# Side-chain swaps in a minibinder against deoxyribose-phosphate aldolase

The target was a deoxyribose-phosphate aldolase from the Terrabacteria group: MKLNRYLDHTLLKPEATEQQIDQVVREALENHFYSVMVNPYWVKHVHAQLAGSDVATACVIGFPLGANTTAIKVAEAKQAIADGVDELDMVINIGELKGDHYDAVQQDIESVVTVGHTADKVVKVIIETALLTDGEIVKASEIVADAHADFVKTSTGFSTRGASVHDISLMKGAVQDRIGVKASGGIHTRDEALAMIDAGATRLGVSASMAIIGK

The starting design was a 68-residue minibinder: MLEMFEENFAYAIEDLRESGEEFAEAIRNRGGARGRAAVRAAYTRLKRARRRLRRLMKKFAKYLRENR

Backbone model:
Amino acid sequence: MKLNRYLDHTLLKPEATEQQIDQVVREALENHFYSVMVNPYWVKHVHAQLAGSDVATACVIGFPLGANTTAIKVAEAKQAIADGVDELDMVINIGELKGDHYDAVQQDIESVVTVGHTADKVVKVIIETALLTDGEIVKASEIVADAHADFVKTSTGFSTRGASVHDISLMKGAVQDRIGVKASGGIHTRDEALAMIDAGATRLGVSASMAIIGK
Amino acid sequence: MLEMFEENFAYAIEDLRESGEEFAEAIRNRGGARGRAAVRAAYTRLKRARRRLRRLMKKFAKYLRENR
């Protein structure tokens, strides 16, 4: 198993410095990680450094709370695309999901998906499984698939827990082969990464990438 | 820059070749539910390798336009 090809190599700490971003870029280039995942502020910088490589530039949208208006999520996505992003990870409006306002949740996702797909970009949708019941995880996953996103993703990394095999199994069961599943948050070891893949994840959002690949 | 492209094209092409061989093997061994799942997993990895190569090709096309 070549785990490096599954990894979105991630630095989303609000205090991240340019030097730390540059180290993440070097690690991704040296180890052929799938992407470098950063906050939108860093997209242009990272994209320029990845110009000669097959490593994707990725960022987060409406992150971590998902409580931005749809218009602001759309504007953030458009700016990231202009700055050279390849993949966008948005957060749902979690409060609207818990309020059973499923059309509002779906329309928010569709607006970002439309922007991303018009520009030939991958869109992943974070549902924040730590805050959801099993039933809400299944329902949110179905909504994400119905909105034609490319992935449903577990976690921002800023909640009380990250991904679990249980979460991945529920999400995979809900979406089947319609869209991908991304596991993120709290994945620190090779065995944990392999367990998420075995449960159905085809992308991993991780900061412990070097430890996971044994470096 | 051209040396970086050379190295990364070689890597991406080898990744695609390996993913293609894995997919062909999965198809040959496709029996039952486990076999069907393995075919789908191998196809996902093949698509991932193809996407990486396409991204590199777009970057190289941009490089050529900017360095005419």

The site ran from the target's loop at A51 to V55, past R5, Y6 and Y34, to T202, R203 and the loop carrying D177. Binder helix 1 lay along target G52, H32 and R5, while helix 2 stretched from target D177 to D54. All structures and outcomes here were computed, so better and worse refer to predictions about the interface and not to measured affinities.

## Mutant 1: R to K at position 48

Binder R48, swapped here for lysine, rested against target R5, Y6 and Y34 and hydrogen-bonded to the T202 backbone. With this swap, the complex was predicted to be far less stable. No reliable binding mode emerged, suggesting that positive charge alone could not replace arginine's broad guanidinium group.

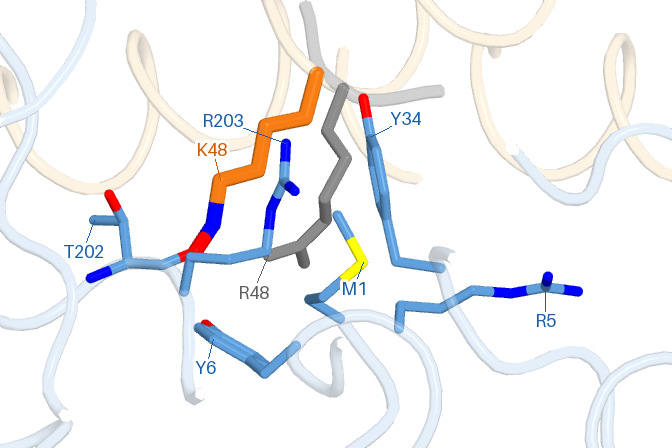
R to K at position 48, with the old side chain gray, the new one orange, and target residues including R5, Y6, Y34 and T202 blue. Each close-up shows one of several predicted models, with close polar atoms joined by dashes; the text goes by what most predictions agree on, which may be fewer bonds.

## Mutant 2: A to M at position 37

Methionine replaced binder A37, which had no consistent contact with the target. The swap made for a better predicted binder and was carried forward. M37 found no steady partner either, so the contacts did not explain the gain.

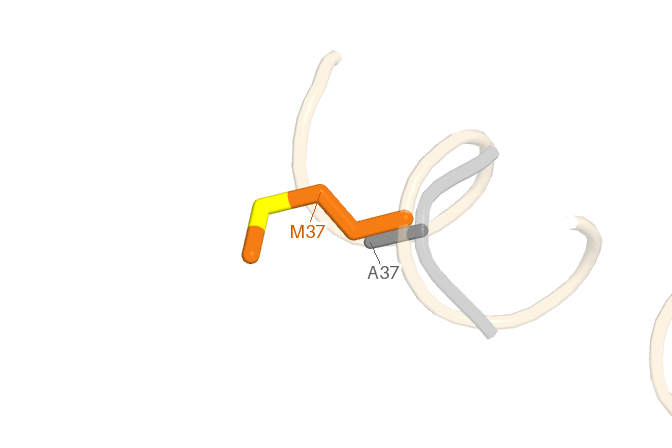
A to M at position 37, with no target residue near enough to draw.

## Mutant 3: R to W at position 51 and R to K at position 52

Binder R51 had touched target V122, while binder R52 had hydrogen-bonded to the backbone of target H32 and F33, leaned on Y34 and paired with D54. Together, the swaps strongly disfavored predicted binding. The mutant could not be placed with confidence, and either tryptophan's bulk or the loss of arginine's hydrogen bonds could have been responsible.

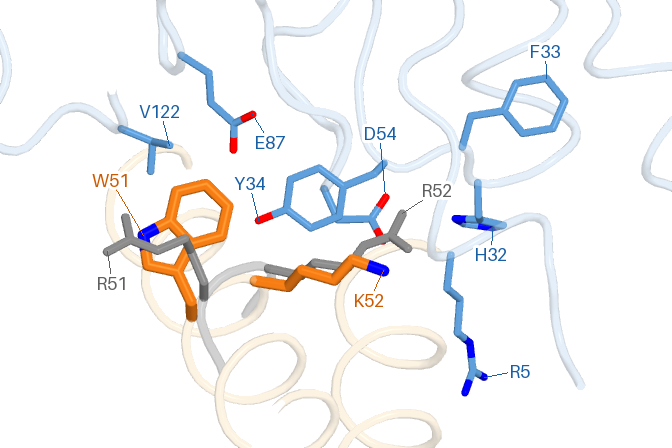
R to W at position 51 and R to K at position 52, overlaid on the earlier pose near target H32, Y34, D54 and V122.

## Mutant 4: M to N at position 4

Binder M4, which lay against target G52, became asparagine. The computed outcome was a steep decline in binding. No convincing pose remained, perhaps because the exposed backbone at glycine is better covered by a nonpolar side chain than by a short amide.

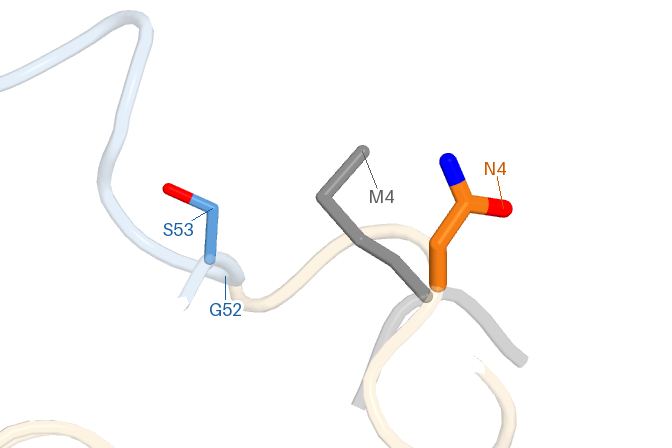
M to N at position 4, overlaid on the earlier pose beside target G52 and S53.

## Mutant 5: M to N at position 4 and Y to D at position 11

Binder M4 had covered target G52, and binder Y11 had touched target H32 and hydrogen-bonded to target N4. Relative to the best design so far, the pair sharply lowered predicted affinity. The pose was uncertain, but the position 4 swap had done that alone, so little could be learned about position 11.

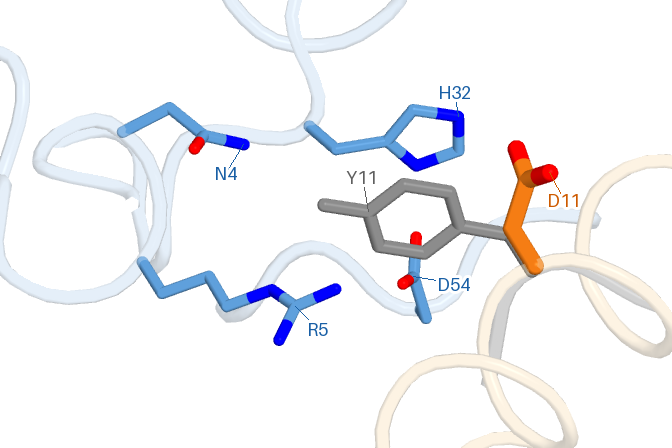
Y to D at position 11, overlaid on the earlier pose near target N4, R5, H32 and D54.

## Mutant 6: T to Y at position 44 and K to I at position 59

Binder T44 had sat on target T202, while binder K59 had touched target A51 and hydrogen-bonded to the backbone of L50, S53 and V55. This mutant lost heavily on predicted affinity and had no dependable pose. Isoleucine's side chain cannot donate hydrogen bonds to the loop, a plausible cost, although the tyrosine may also have contributed.

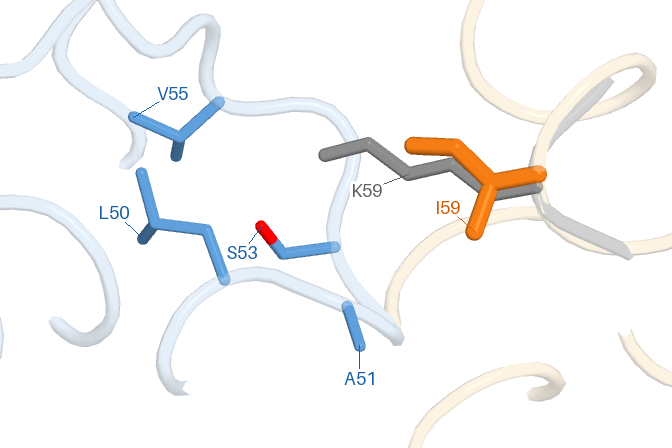
K to I at position 59, overlaid on the earlier pose by target L50, A51, S53 and V55.

## Mutant 7: Y to I at position 11 and D to E at position 15

Binder Y11 had contacted target N4 and H32, and binder D15 had formed a salt bridge with target R5. With both swaps, the modelled complex was much less stable. Its geometry was unresolved; losing the aromatic ring, lengthening the acid, or both may have unsettled helix 1.

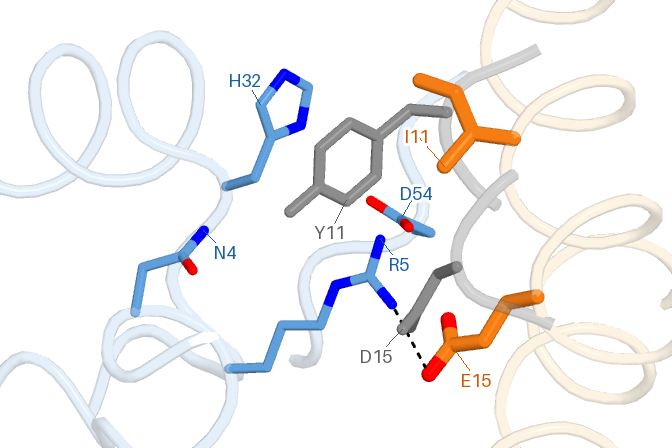
Y to I at position 11 and D to E at position 15, with target N4, R5, H32 and D54.

## Mutant 8: F to S at position 5 and R to F at position 52

Binder F5 had rested on target G52, and binder R52 had engaged target H32, F33, Y34 and D54. These swaps made for a far worse predicted binder, with no trustworthy placement. They removed nonpolar cover and a salt bridge at once, so neither could be singled out.

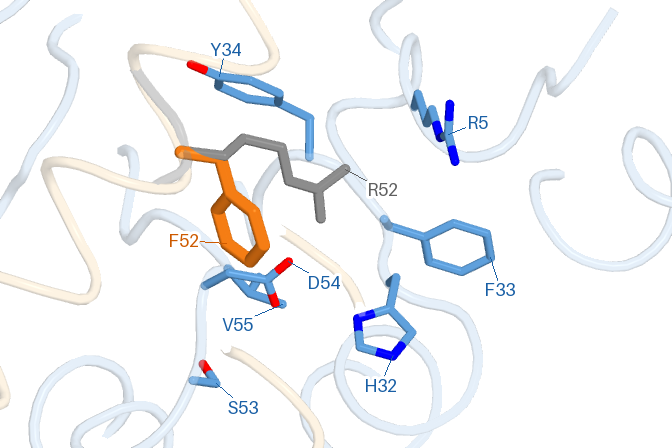
R to F at position 52, overlaid on the earlier pose near target H32, F33, Y34 and D54.

## Mutant 9: Y to D at position 11 and R to D at position 48

Aspartates replaced binder Y11, which met target N4 and H32, and binder R48, which lay across target R5, Y6 and Y34. The combination strongly disfavored modelled binding. With no reliable structure, the contacts could not show which swap was responsible.

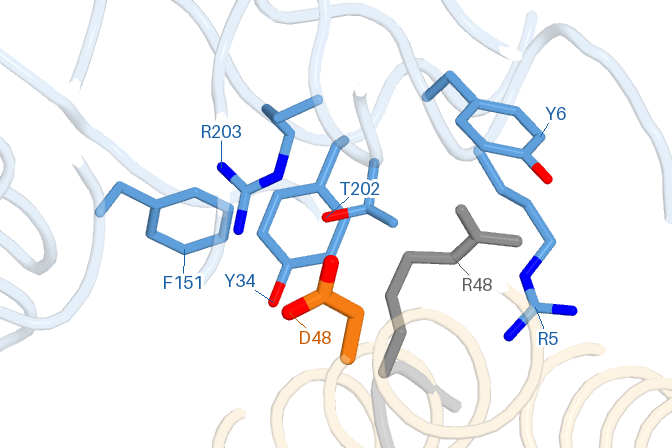
R to D at position 48, with target R5, Y6, Y34 and R203.

## Mutant 10: N to M at position 8

Binder N8, changed here to methionine, had hydrogen-bonded to the backbone of target G52 and touched S53. The predicted result was a large decline in binding. The binder found no settled position, suggesting that this close approach to the loop suited a compact polar group.

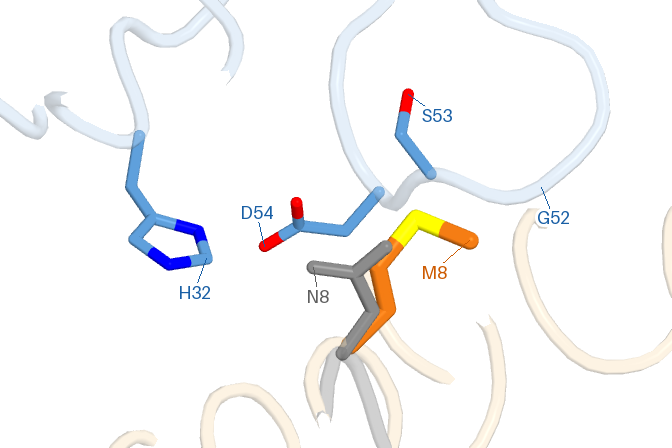
N to M at position 8, overlaid on the earlier pose beside target G52, S53 and D54.

## Mutant 11: R to K at position 48 and R to M at position 51

Binder R48 had lain against target R5, Y6 and Y34, and binder R51 against target V122. Compared with the best design so far, the swaps greatly lowered predicted affinity. K48 kept Y6 and Y34 and bonded to the T202 backbone but lost R5, while M51 only grazed Y34. Lysine had already fared badly alone, so methionine's share was unclear.

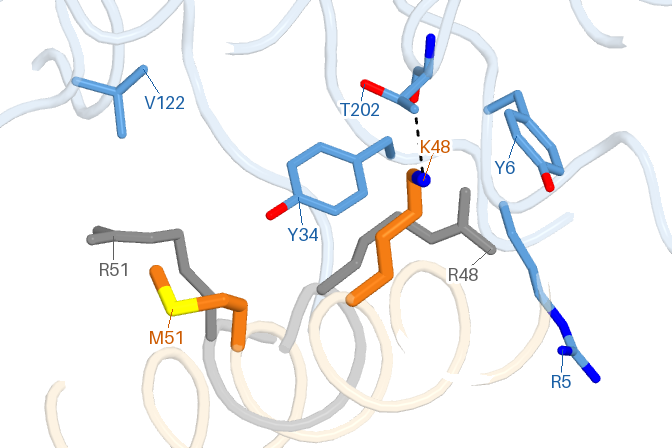
R to K at position 48 and R to M at position 51, with target Y6, Y34, V122 and T202.

## Mutant 12: R to D at position 48 and R to Q at position 50

Binder R48 had contacted target R5, Y6 and Y34, whereas binder R50 had no lasting partner. The mutant won on predicted affinity and became the best design so far.

D48 lay against target Y34, made a backbone hydrogen bond with it and formed a salt bridge with R203. Q50 stayed free, and binder N8 shifted its hydrogen bond from the backbone of target G52 to that of D54. Pairing with R203 was the likeliest benefit, though the swaps were not separated. Evidently D48 was not enough by itself to doom mutant 9.

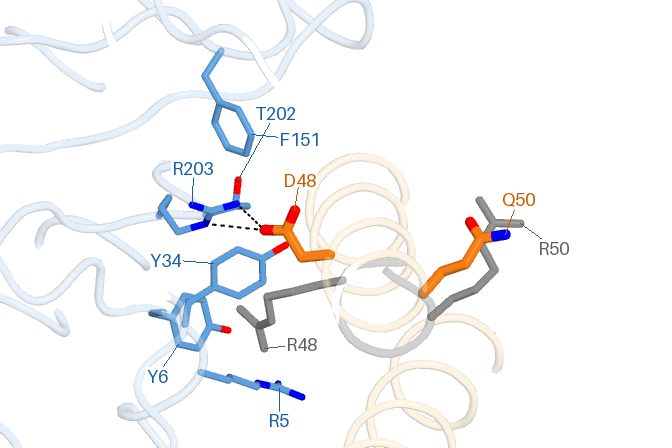
R to D at position 48 and R to Q at position 50, with target Y34, F151, T202 and R203.

## Mutant 13: D to S at position 48

Serine replaced binder D48, the partner of target Y34 and R203. The complex was predicted to be less stable. S48 still touched Y34, but the R203 salt bridge disappeared, as did one between binder R51 and target D150, suggesting that the carboxylate mattered.

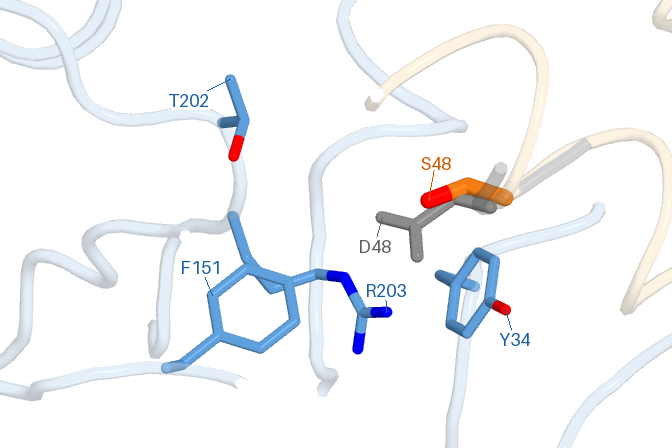
D to S at position 48, with target Y34, F151, T202 and R203.

## Mutant 14: M to L at position 4 and R to K at position 40

Binder M4 had covered target G52, and binder R40 had formed a salt bridge with target D177. The swaps left predicted binding about unchanged and were not kept. L4 still covered G52, consistent with a need for nonpolar bulk there. K40 touched target D177 and I179 without the salt bridge, hinting that it was dispensable.

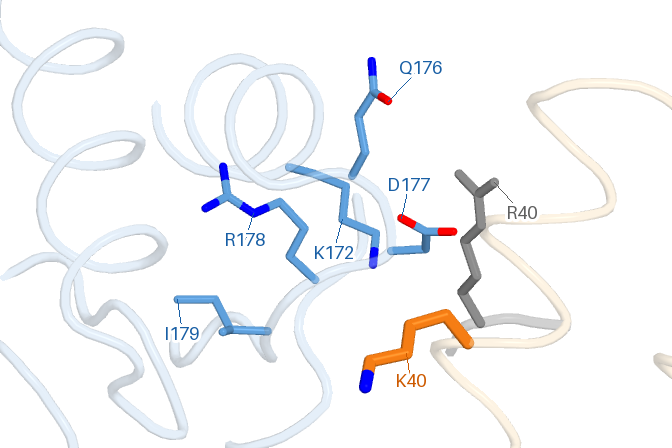
R to K at position 40, with target Q176, D177 and I179.

## Mutant 15: R to A at position 45 and R to D at position 55

Binder R45 had hydrogen-bonded to target Y6 and touched T202, close to the like charge of R5. Binder R55 had bonded to the backbone of target D54 and lain along V55, A56 and D86. The pair strongly disfavored computed binding. A45 made no steady contact, and D55 put an acid beside target D86; lost packing and repulsion may both have counted.

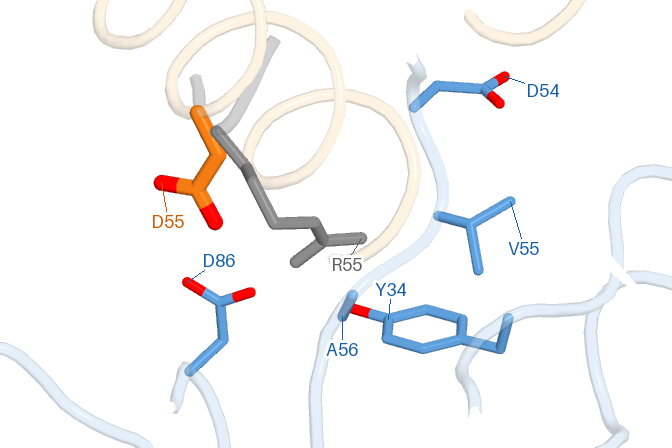
R to D at position 55, with target D54, V55, A56 and D86.

## Mutant 16: R to S at position 40 and R to V at position 45

Binder R40 had paired with target D177, while binder R45 had contacted target Y6 and T202 near R5. The predicted outcome was an improvement in binding, and both swaps were carried forward.

S40 hydrogen-bonded to target K172 and the Q176 backbone while still touching D177. V45 nestled against target R5, Y6 and T202. Valine probably preserved packing while relieving repulsion, but serine's new bonds could equally have supplied the gain.

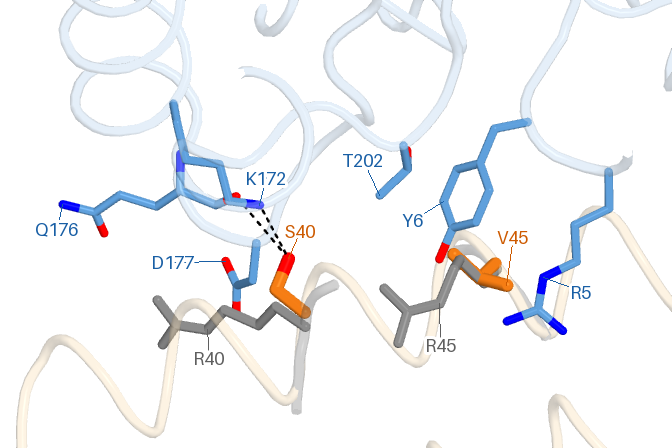
R to S at position 40 and R to V at position 45, with target R5, Y6, K172, Q176, D177 and T202.

## Mutant 17: D to V at position 48

Binder D48, swapped here for valine, engaged target Y34 and R203, with the acidic E87 nearby. Against the best design so far, the swap lowered predicted affinity steeply. V48 kept only the packing against Y34. As with serine, losing the R203 salt bridge probably hurt, and a nonpolar branch may have suited these charged surroundings even less.

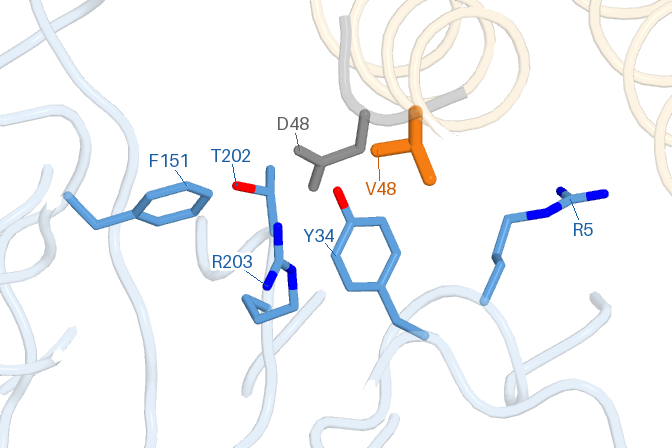
D to V at position 48, with target Y34, F151 and R203.

## Mutant 18: Y to D at position 11 and T to W at position 44

Binder Y11 had rested on target H32, and binder T44 on target F151 and T202. The mutant lost on predicted affinity. W44 spread over target R178, I179, G180 and T202, while D11 paired with target R5 but approached the like charge of D54. Binder N8 also lost its contacts with target S53 and D54. Either repulsion or added bulk could have shifted the binder.

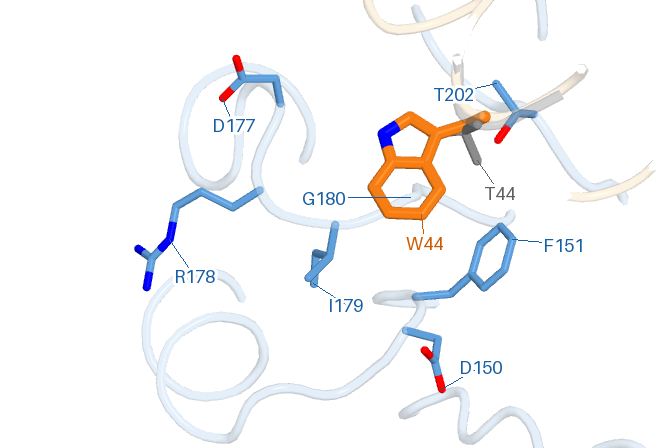
T to W at position 44, with target F151, R178, I179, G180 and T202.

## The best design and what the target wants

Mutant 16 was the best overall: MLEMFEENFAYAIEDLRESGEEFAEAIRNRGGARGRMAVSAAYTVLKDAQRRLRRLMKKFAKYLRENR

It differed from the start by M37, S40, V45, D48 and Q50, ranked far above it in predicted binding, and had a confidently modelled interface.

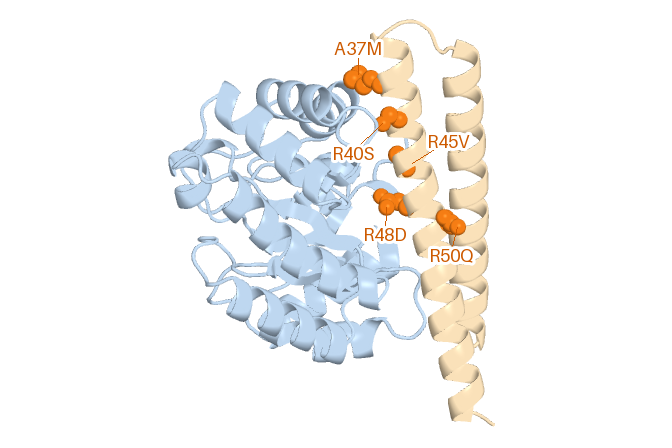
The whole complex, with the target pale blue, the binder pale orange and side chains that differ from the start as orange spheres.

At the target loop around G52 to V55, the predictions favored nonpolar cover from binder position 4 and a compact hydrogen-bonding residue at 8. They also supported keeping binder F5, R52, R55 and K59 on that loop, Y11 on target H32, and binder D15 and R51 against target R5 and V122, respectively, although these were changed only in pairs.

In the middle of the site, they favored aspartate at binder position 48, facing target R203, with modest side chains such as T44 and V45 against target T202. Serine at binder position 40, introduced alongside V45, suited target K172 and Q176. Binder M37 helped for unclear reasons, though it touched K172 in the best design.

The predictions argued against lysine, serine or valine at binder position 48, asparagine at 4 and methionine at 8. More tentatively, they disfavored acids at 11 or 55, large aromatics at 44, and replacing the basic side chains that held the target's loop.